# Fitting a helical minibinder to an acidic, partly hydrophobic face of Ribonuclease Z

This site on Ribonuclease Z from Robertkochia posed a problem of mixed chemistry. Its hydrophobic side chains, which favor burial, lay among carboxylates, which are costly to remove from water without a polar partner.

Target sequence: MIIDSNESTTLITQESISLPTFRERLTEAYSKFKNDNIIVNLLAFTGISAGDLMELHELAMDHLNSGKSFVIVNDSVNYDEVNNDLVVVPTVKEAYDLIEMDEIARDLDA

Starting 70-residue minibinder: PRRFARPARTRSERRRLARIYQRLLRRVRIIIRRWQQSRHRLSRQDRRFIRYAKQIERRLIELLEELASQ

Here is the predicted structure of the unmutated complex.
Amino acid sequence: MIIDSNESTTLITQESISLPTFRERLTEAYSKFKNDNIIVNLLAFTGISAGDLMELHELAMDHLNSGKSFVIVNDSVNYDEVNNDLVVVPTVKEAYDLIEMDEIARDLDA
Amino acid sequence: PRRFARPARTRSERRRLARIYQRLLRRVRIIIRRWQQSRHRLSRQDRRFIRYAKQIERRLIELLEELASQ
């Protein structure tokens, strides 16, 4: 798990391990970036299902409820099957664009 | 009389907000354009995010119109 923090966004890159193991490691490290927008880069995961991504659902929803963005990056999942609670985009660039959009939306709501 | 009908804003405050909103509007439009220029079919998630961004664009336009009417 590679952690790269820049301003208010933390990019977490994970090479292929099991998603339950990744979630456990992410939870253990969470205090380090709990106040940031989070991008979880899972481009190394090929052939994962939308159901597999549900492993991250609780952590994602808790983070979103705290008022920060949680964005998953993967380009092999079937997006039509992804749970609507999860935000999944195909590239890191699109993840940063979506976070910028979220930050604009939050600023307008303030 | 404006004292009771709206938040008090000076001309300087209105100009500052207008510059901020214009900058944000340019950023939103760049992002929308990038998402719409997919080489292939737009996914369901792509269309959802474009719709989200267009709602924010509309809101920024409305805020700019309100500032111009003050």

All structures and binding outcomes here came from computation, with none measured by experiment. Each variant was built on, and compared with, the best design so far, called the working design.

## 1. R27F/L60F

R27F/L60F came out far behind the starting design in the prediction. In the binder's first helix, F27 lay against target E100 and I104 but could not keep arginine's salt bridge to E100. In the second helix, F60 touched target I104 as well as L108. The added packing may not have repaid the lost charge pair.

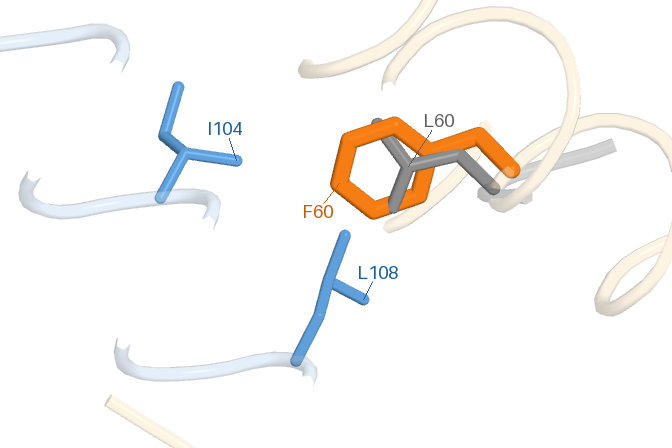
L60F beside target I104 and L108, with the old side chain gray, the new one orange and target residues blue. Here and below, any dashes link polar atoms that lie close in one sampled model; the discussion ignores those that don't recur across predictions.

## 2. L24Q/V28W/Q45L

L24Q/V28W/Q45L was expected to reduce affinity sharply, and no reliable pose emerged. Binder L24, V28 and Q45 had rested on target I104, M101 and Y79, respectively. Glutamine's polarity or tryptophan's bulk could have disrupted the first helix's fit.

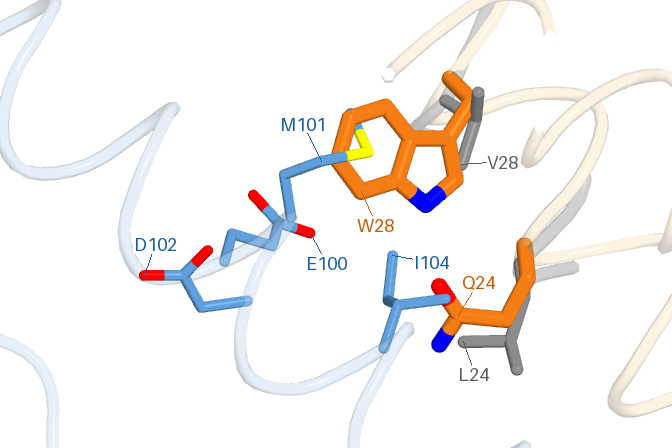
V28W and L24Q laid onto the earlier pose, near target E100, M101 and I104.

## 3. I31R/Y52F/R59Q

The prediction put I31R/Y52F/R59Q far behind, with its placement uncertain. Binder I31 had covered target D97, E100 and M101, while R59 had touched L108. Phenylalanine at 52 lacked the hydroxyl that had bonded to target D102, one of several possible costs.

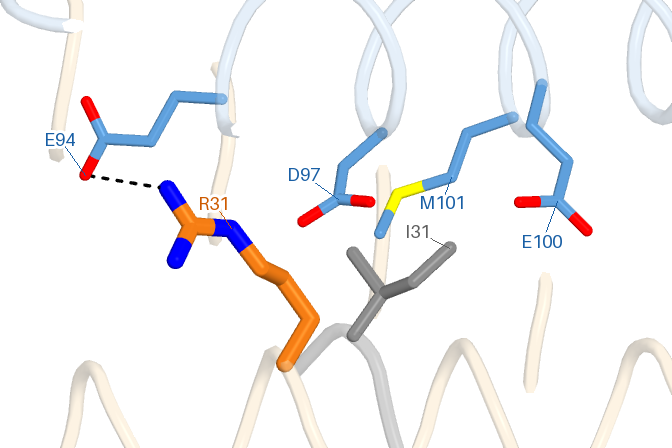
I31R near target D97, E100 and M101.

## 4. R34L/I56G

A large drop in affinity was expected for R34L/I56G, which found no dependable binding mode. Leucine could not reproduce binder R34's salt bridge to target D97. Glycine removed the side chain that had covered target M101 and A105, and may also have loosened the second helix.

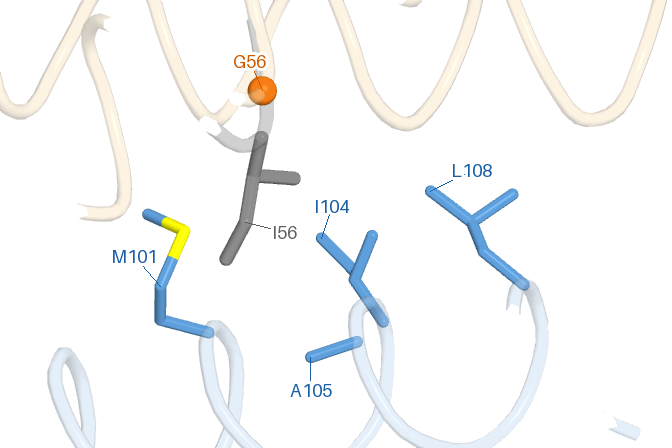
I56G laid onto the earlier pose, facing target M101 and A105.

## 5. Q45E/R59P

Q45E/R59P fell far behind in the prediction and could not be placed confidently. Binder Q45 had touched target Y79, and R59 had touched L108. Glutamate plausibly met repulsion from the acidic surface, while proline, lacking a backbone NH, probably disturbed the second helix.

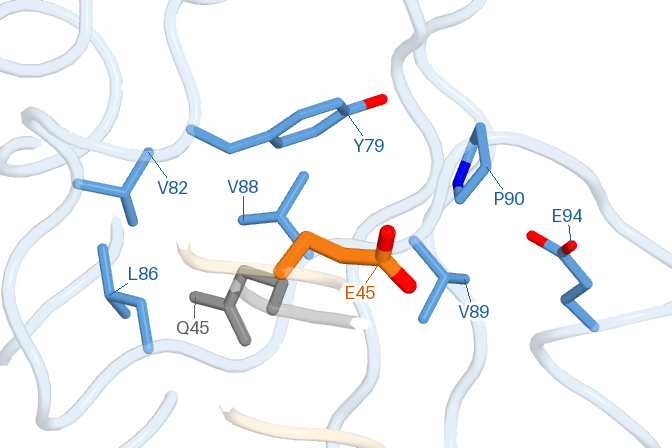
Q45E among target Y79, V82, L86 and E94.

## 6. I31R/S43T/R48A

I31R/S43T/R48A was expected to reduce affinity greatly, leaving the pose unresolved. S43, in the binder's connecting loop, had only grazed target Y79. The likelier costs were losing I31's nonpolar fit against target M101 and R48's hydrogen bond to the target backbone at N84.

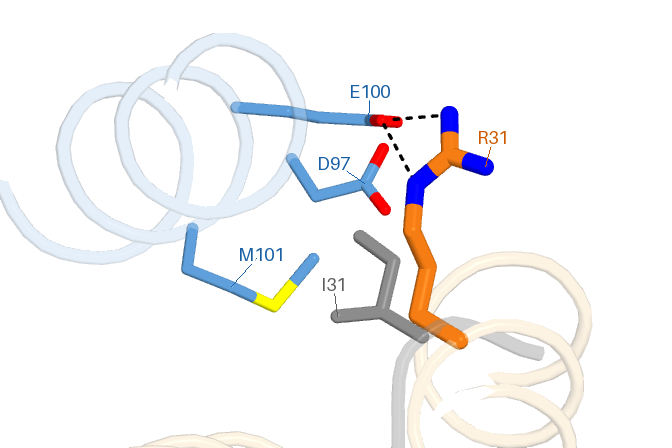
I31R beside target D97, E100 and M101.

## 7. R27M/W35D

R27M/W35D came out far behind in the prediction, without a trustworthy pose. Methionine gave up the charge that had paired with target E100. Aspartate replaced a broad ring resting on target D97 and L98, probably setting acid against acid. The starting design remained the working design.

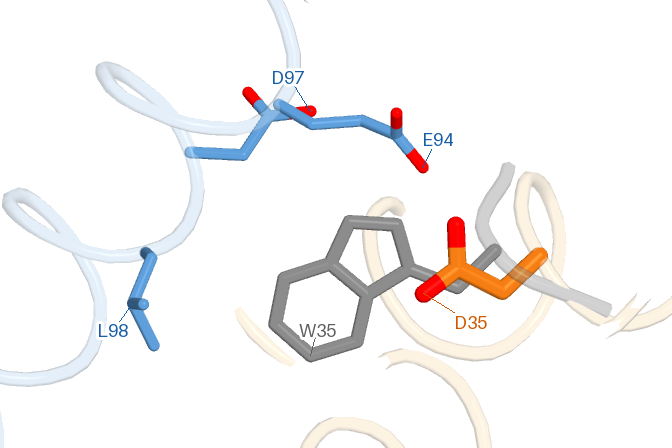
W35D laid onto the earlier pose, near target E94, D97 and L98.

## 8. R6K/L24Y/R59Q

R6K/L24Y/R59Q was expected to enhance affinity and became the working design. Binder L24 had touched only target I104, whereas Y24 also reached L108 and D107, hydrogen-bonding to the latter. A ring with a polar tip seemed suited to this boundary between hydrophobic and acidic residues, although no variant isolated its effect. Binder Q59 stayed against target L108, and position 6 had no lasting contact before or after.

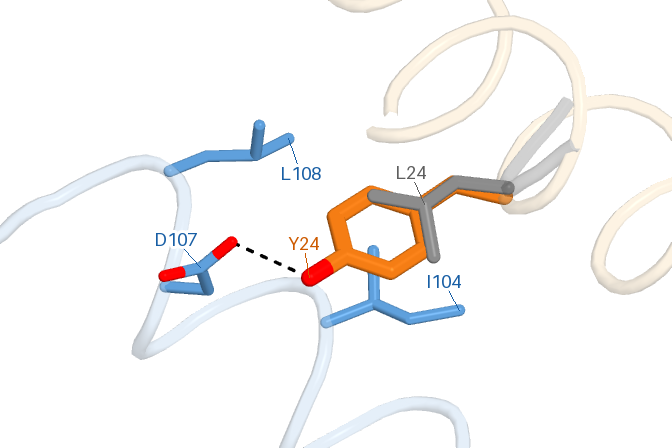
L24Y against target I104, D107 and L108.

## 9. S43H/F49Y

S43H/F49Y finished about level in the prediction and was not kept. Binder H43 lay on target Y79, as serine had. Where F49 had touched target L98, Y49 met V87 and V89 and bonded to the V88 backbone. Binder S38 and R39 lost contacts with target E94 and P90, perhaps offsetting that bond.

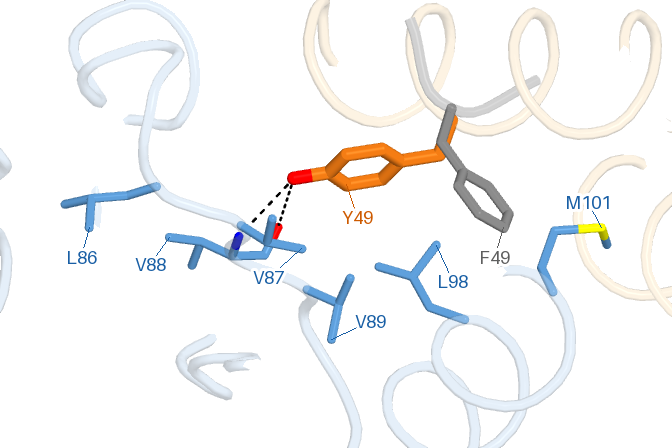
F49Y near target V87, V88, V89 and L98.

## 10. R27K/R41E/F49M

Little change in affinity was expected from R27K/R41E/F49M, so the working design stood. Binder K27 preserved the salt bridge to target E100, suggesting that either positive side chain could serve. E41 lost arginine's pairing with target D80, and M49 touched target V89 instead of L98, with no apparent net cost.

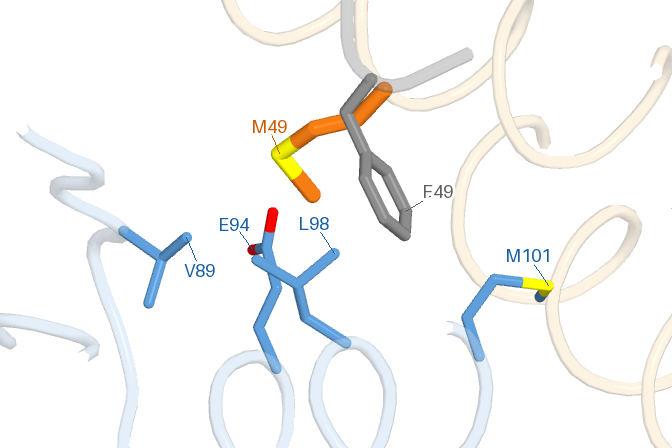
F49M near target V89, L98 and M101.

## 11. R48F/A53K/L60P

The prediction left R48F/A53K/L60P far behind, with no convincing pose. Phenylalanine could not supply binder R48's hydrogen bonds to target N84. Lysine put a long, charged chain where A53 had fitted against target M101, and proline threatened the helix where L60 had met target L108.

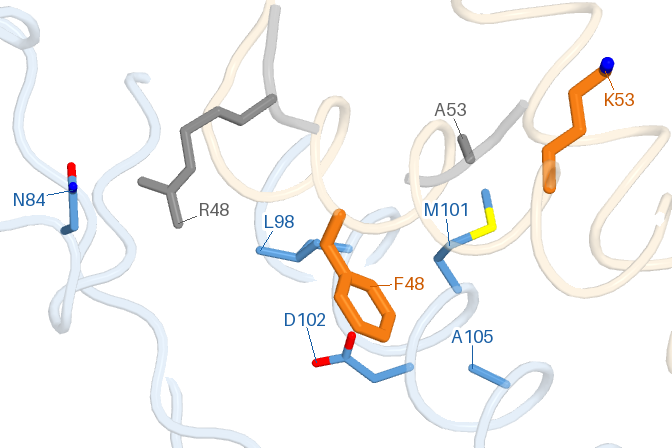
R48F and A53K laid onto the earlier pose, near target N84 and M101.

## 12. R41F/Q45M

R41F/Q45M came out ahead in the prediction and was carried forward as the working design. Binder M45 exchanged glutamine's hydrogen bond to the target L86 backbone for packing on Y79 and V82, while binder R44 gained a bond to the Y79 backbone. F41 gave up the salt bridge to target D80 and found no stable partner. Methionine's flexible, nonpolar chain was the likelier contributor, though it was never tested alone.

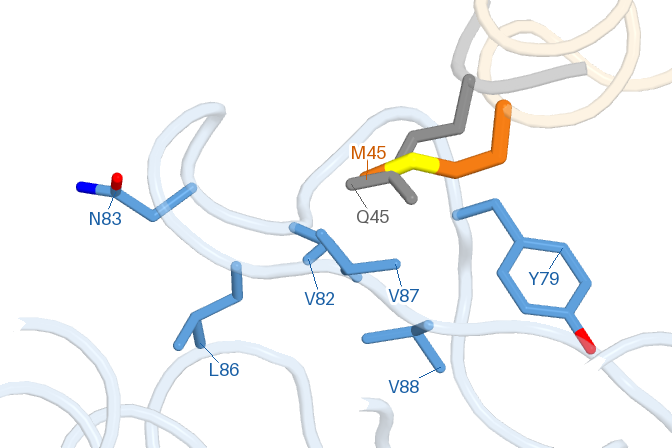
Q45M beside target Y79, V82 and L86.

## 13. R34Y/L60F

R34Y/L60F was expected to reduce affinity substantially. Binder Y34 touched target K93 and E94, removing a clash of like charges with K93 but also the D97 salt bridge. F60 again spanned target I104 and L108. The pose shifted, and binder Y21 and Y24 lost L108, possibly through crowding by the new ring at 60.

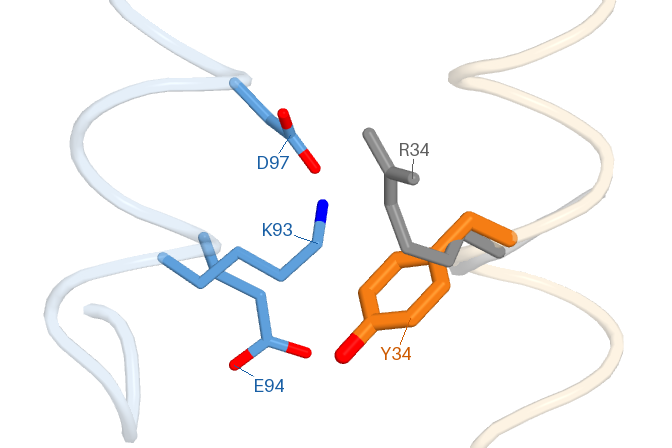
R34Y near target K93, E94 and D97.

## 14. V28I/I31R/W35R

V28I/I31R/W35R came out behind in the prediction despite new salt bridges. Binder I28 added target I104 to its M101 contact, R31 paired with target D97 and E100, and R35 also paired with D97. However, position 31 left target M101, position 35 left L98, and binder R34 lost D97. Extra charge apparently could not replace hydrophobic cover.

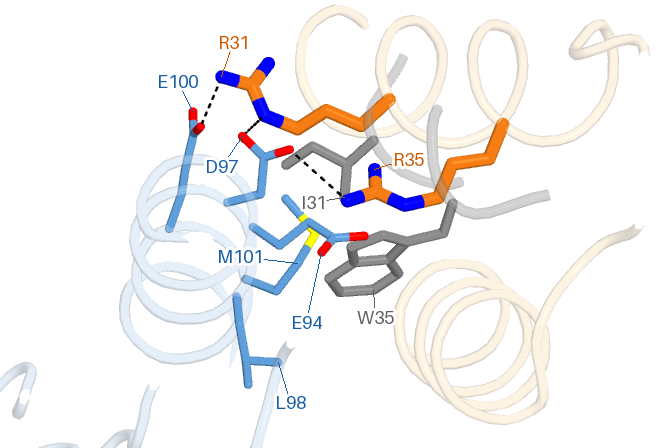
I31R and W35R facing target D97, L98, E100 and M101.

## 15. I31R/R39P/A53S

For I31R/R39P/A53S, the prediction pointed to a steep reduction in affinity. Binder R31 kept target M101 and bonded to the D97 backbone, but lost E100. P39 surrendered arginine's packing on target P90 and salt bridge to E94, and S53 scarcely reached M101. Binder W35 and Y52 also lost target L98 and M101, respectively, suggesting a looser hydrophobic center.

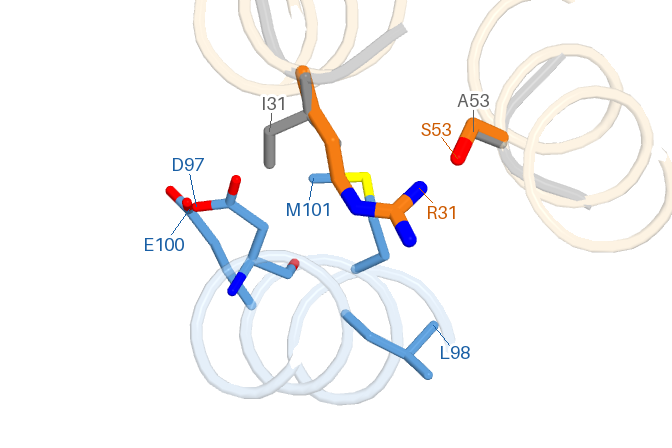
I31R and A53S around target D97, E100 and M101.

## 16. R34Y/F49Y/Y52T

R34Y/F49Y/Y52T trailed the working design in the prediction. Binder Y34 retained target K93 but lost D97, while Y49 kept its packing and added the bond to the target V88 backbone. The shorter T52 lost tyrosine's hold on target L98, M101 and D102. Since F49Y had appeared in a neutral variant, the other mutations seemed likelier causes.

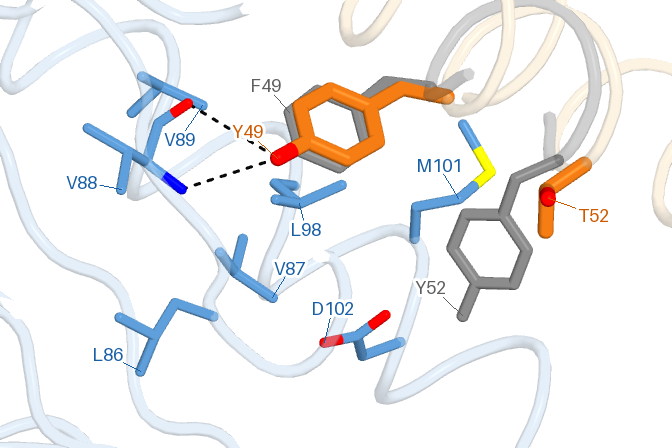
F49Y and Y52T near target V88, L98, M101 and D102.

## 17. R27Y/R34Y/R44K

R27Y/R34Y/R44K was expected to reduce affinity markedly, and its pose was unreliable. The tyrosines removed the charges that had paired with target E100 and D97. Lysine kept the charge at binder position 44 but perhaps could not match arginine's spread of hydrogen bonds to target Y79, V82 and N84.

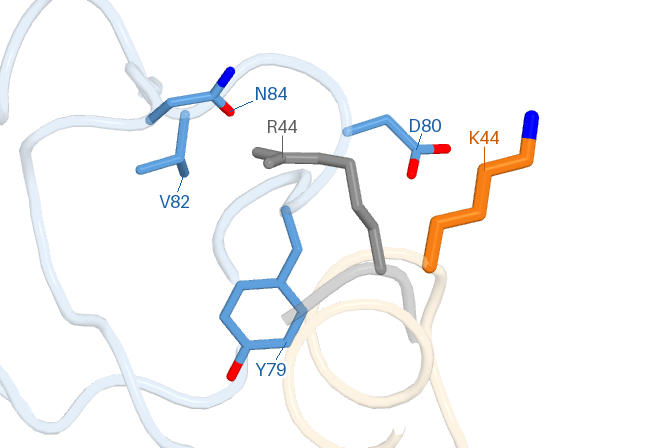
R44K near target Y79, D80, V82 and N84.

## What the predictions favored

Variant 12 was the best overall, carrying R6K/L24Y/R41F/Q45M/R59Q. It came out far ahead of the start in the prediction, with a confidently modelled interface.

Final sequence: PRRFAKPARTRSERRRLARIYQRYLRRVRIIIRRWQQSRHFLSRMDRRFIRYAKQIERQLIELLEELASQ

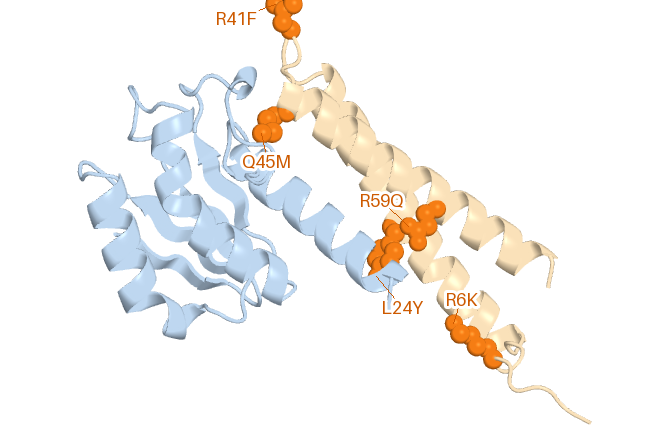
The final complex, with the target pale blue, the binder pale orange and side chains differing from the start as orange spheres.

Because mutations came in groups, the preferences at single positions remained inferences. The predictions favored hydrophobic cover over target L98, M101 and A105, shared among binder V28, I31, W35, Y52, A53 and I56, with leucine at 60 against target L108. Phenylalanine at 49 covered target V87 and V89, and tyrosine or methionine seemed tolerable there. Methionine at 45 suited target Y79 and V82.

Around that center, the favored side chains answered polar groups. Binder tyrosines at 24 and 52 combined packing with hydrogen bonds to target D107 and D102. Positive residues at binder positions 27, 34 and 39 paired with target E100, D97 and E94, and arginines at 44 and 48 bonded to the target backbone around N84.

The predictions argued against charge at binder positions 31 and 35, neutral replacements at 27 and 34, phenylalanine at 60, shortening 52 or 56, and proline within the helices. They favored a nonpolar center, with charges and hydroxyls placed at its edge to meet the target's acids.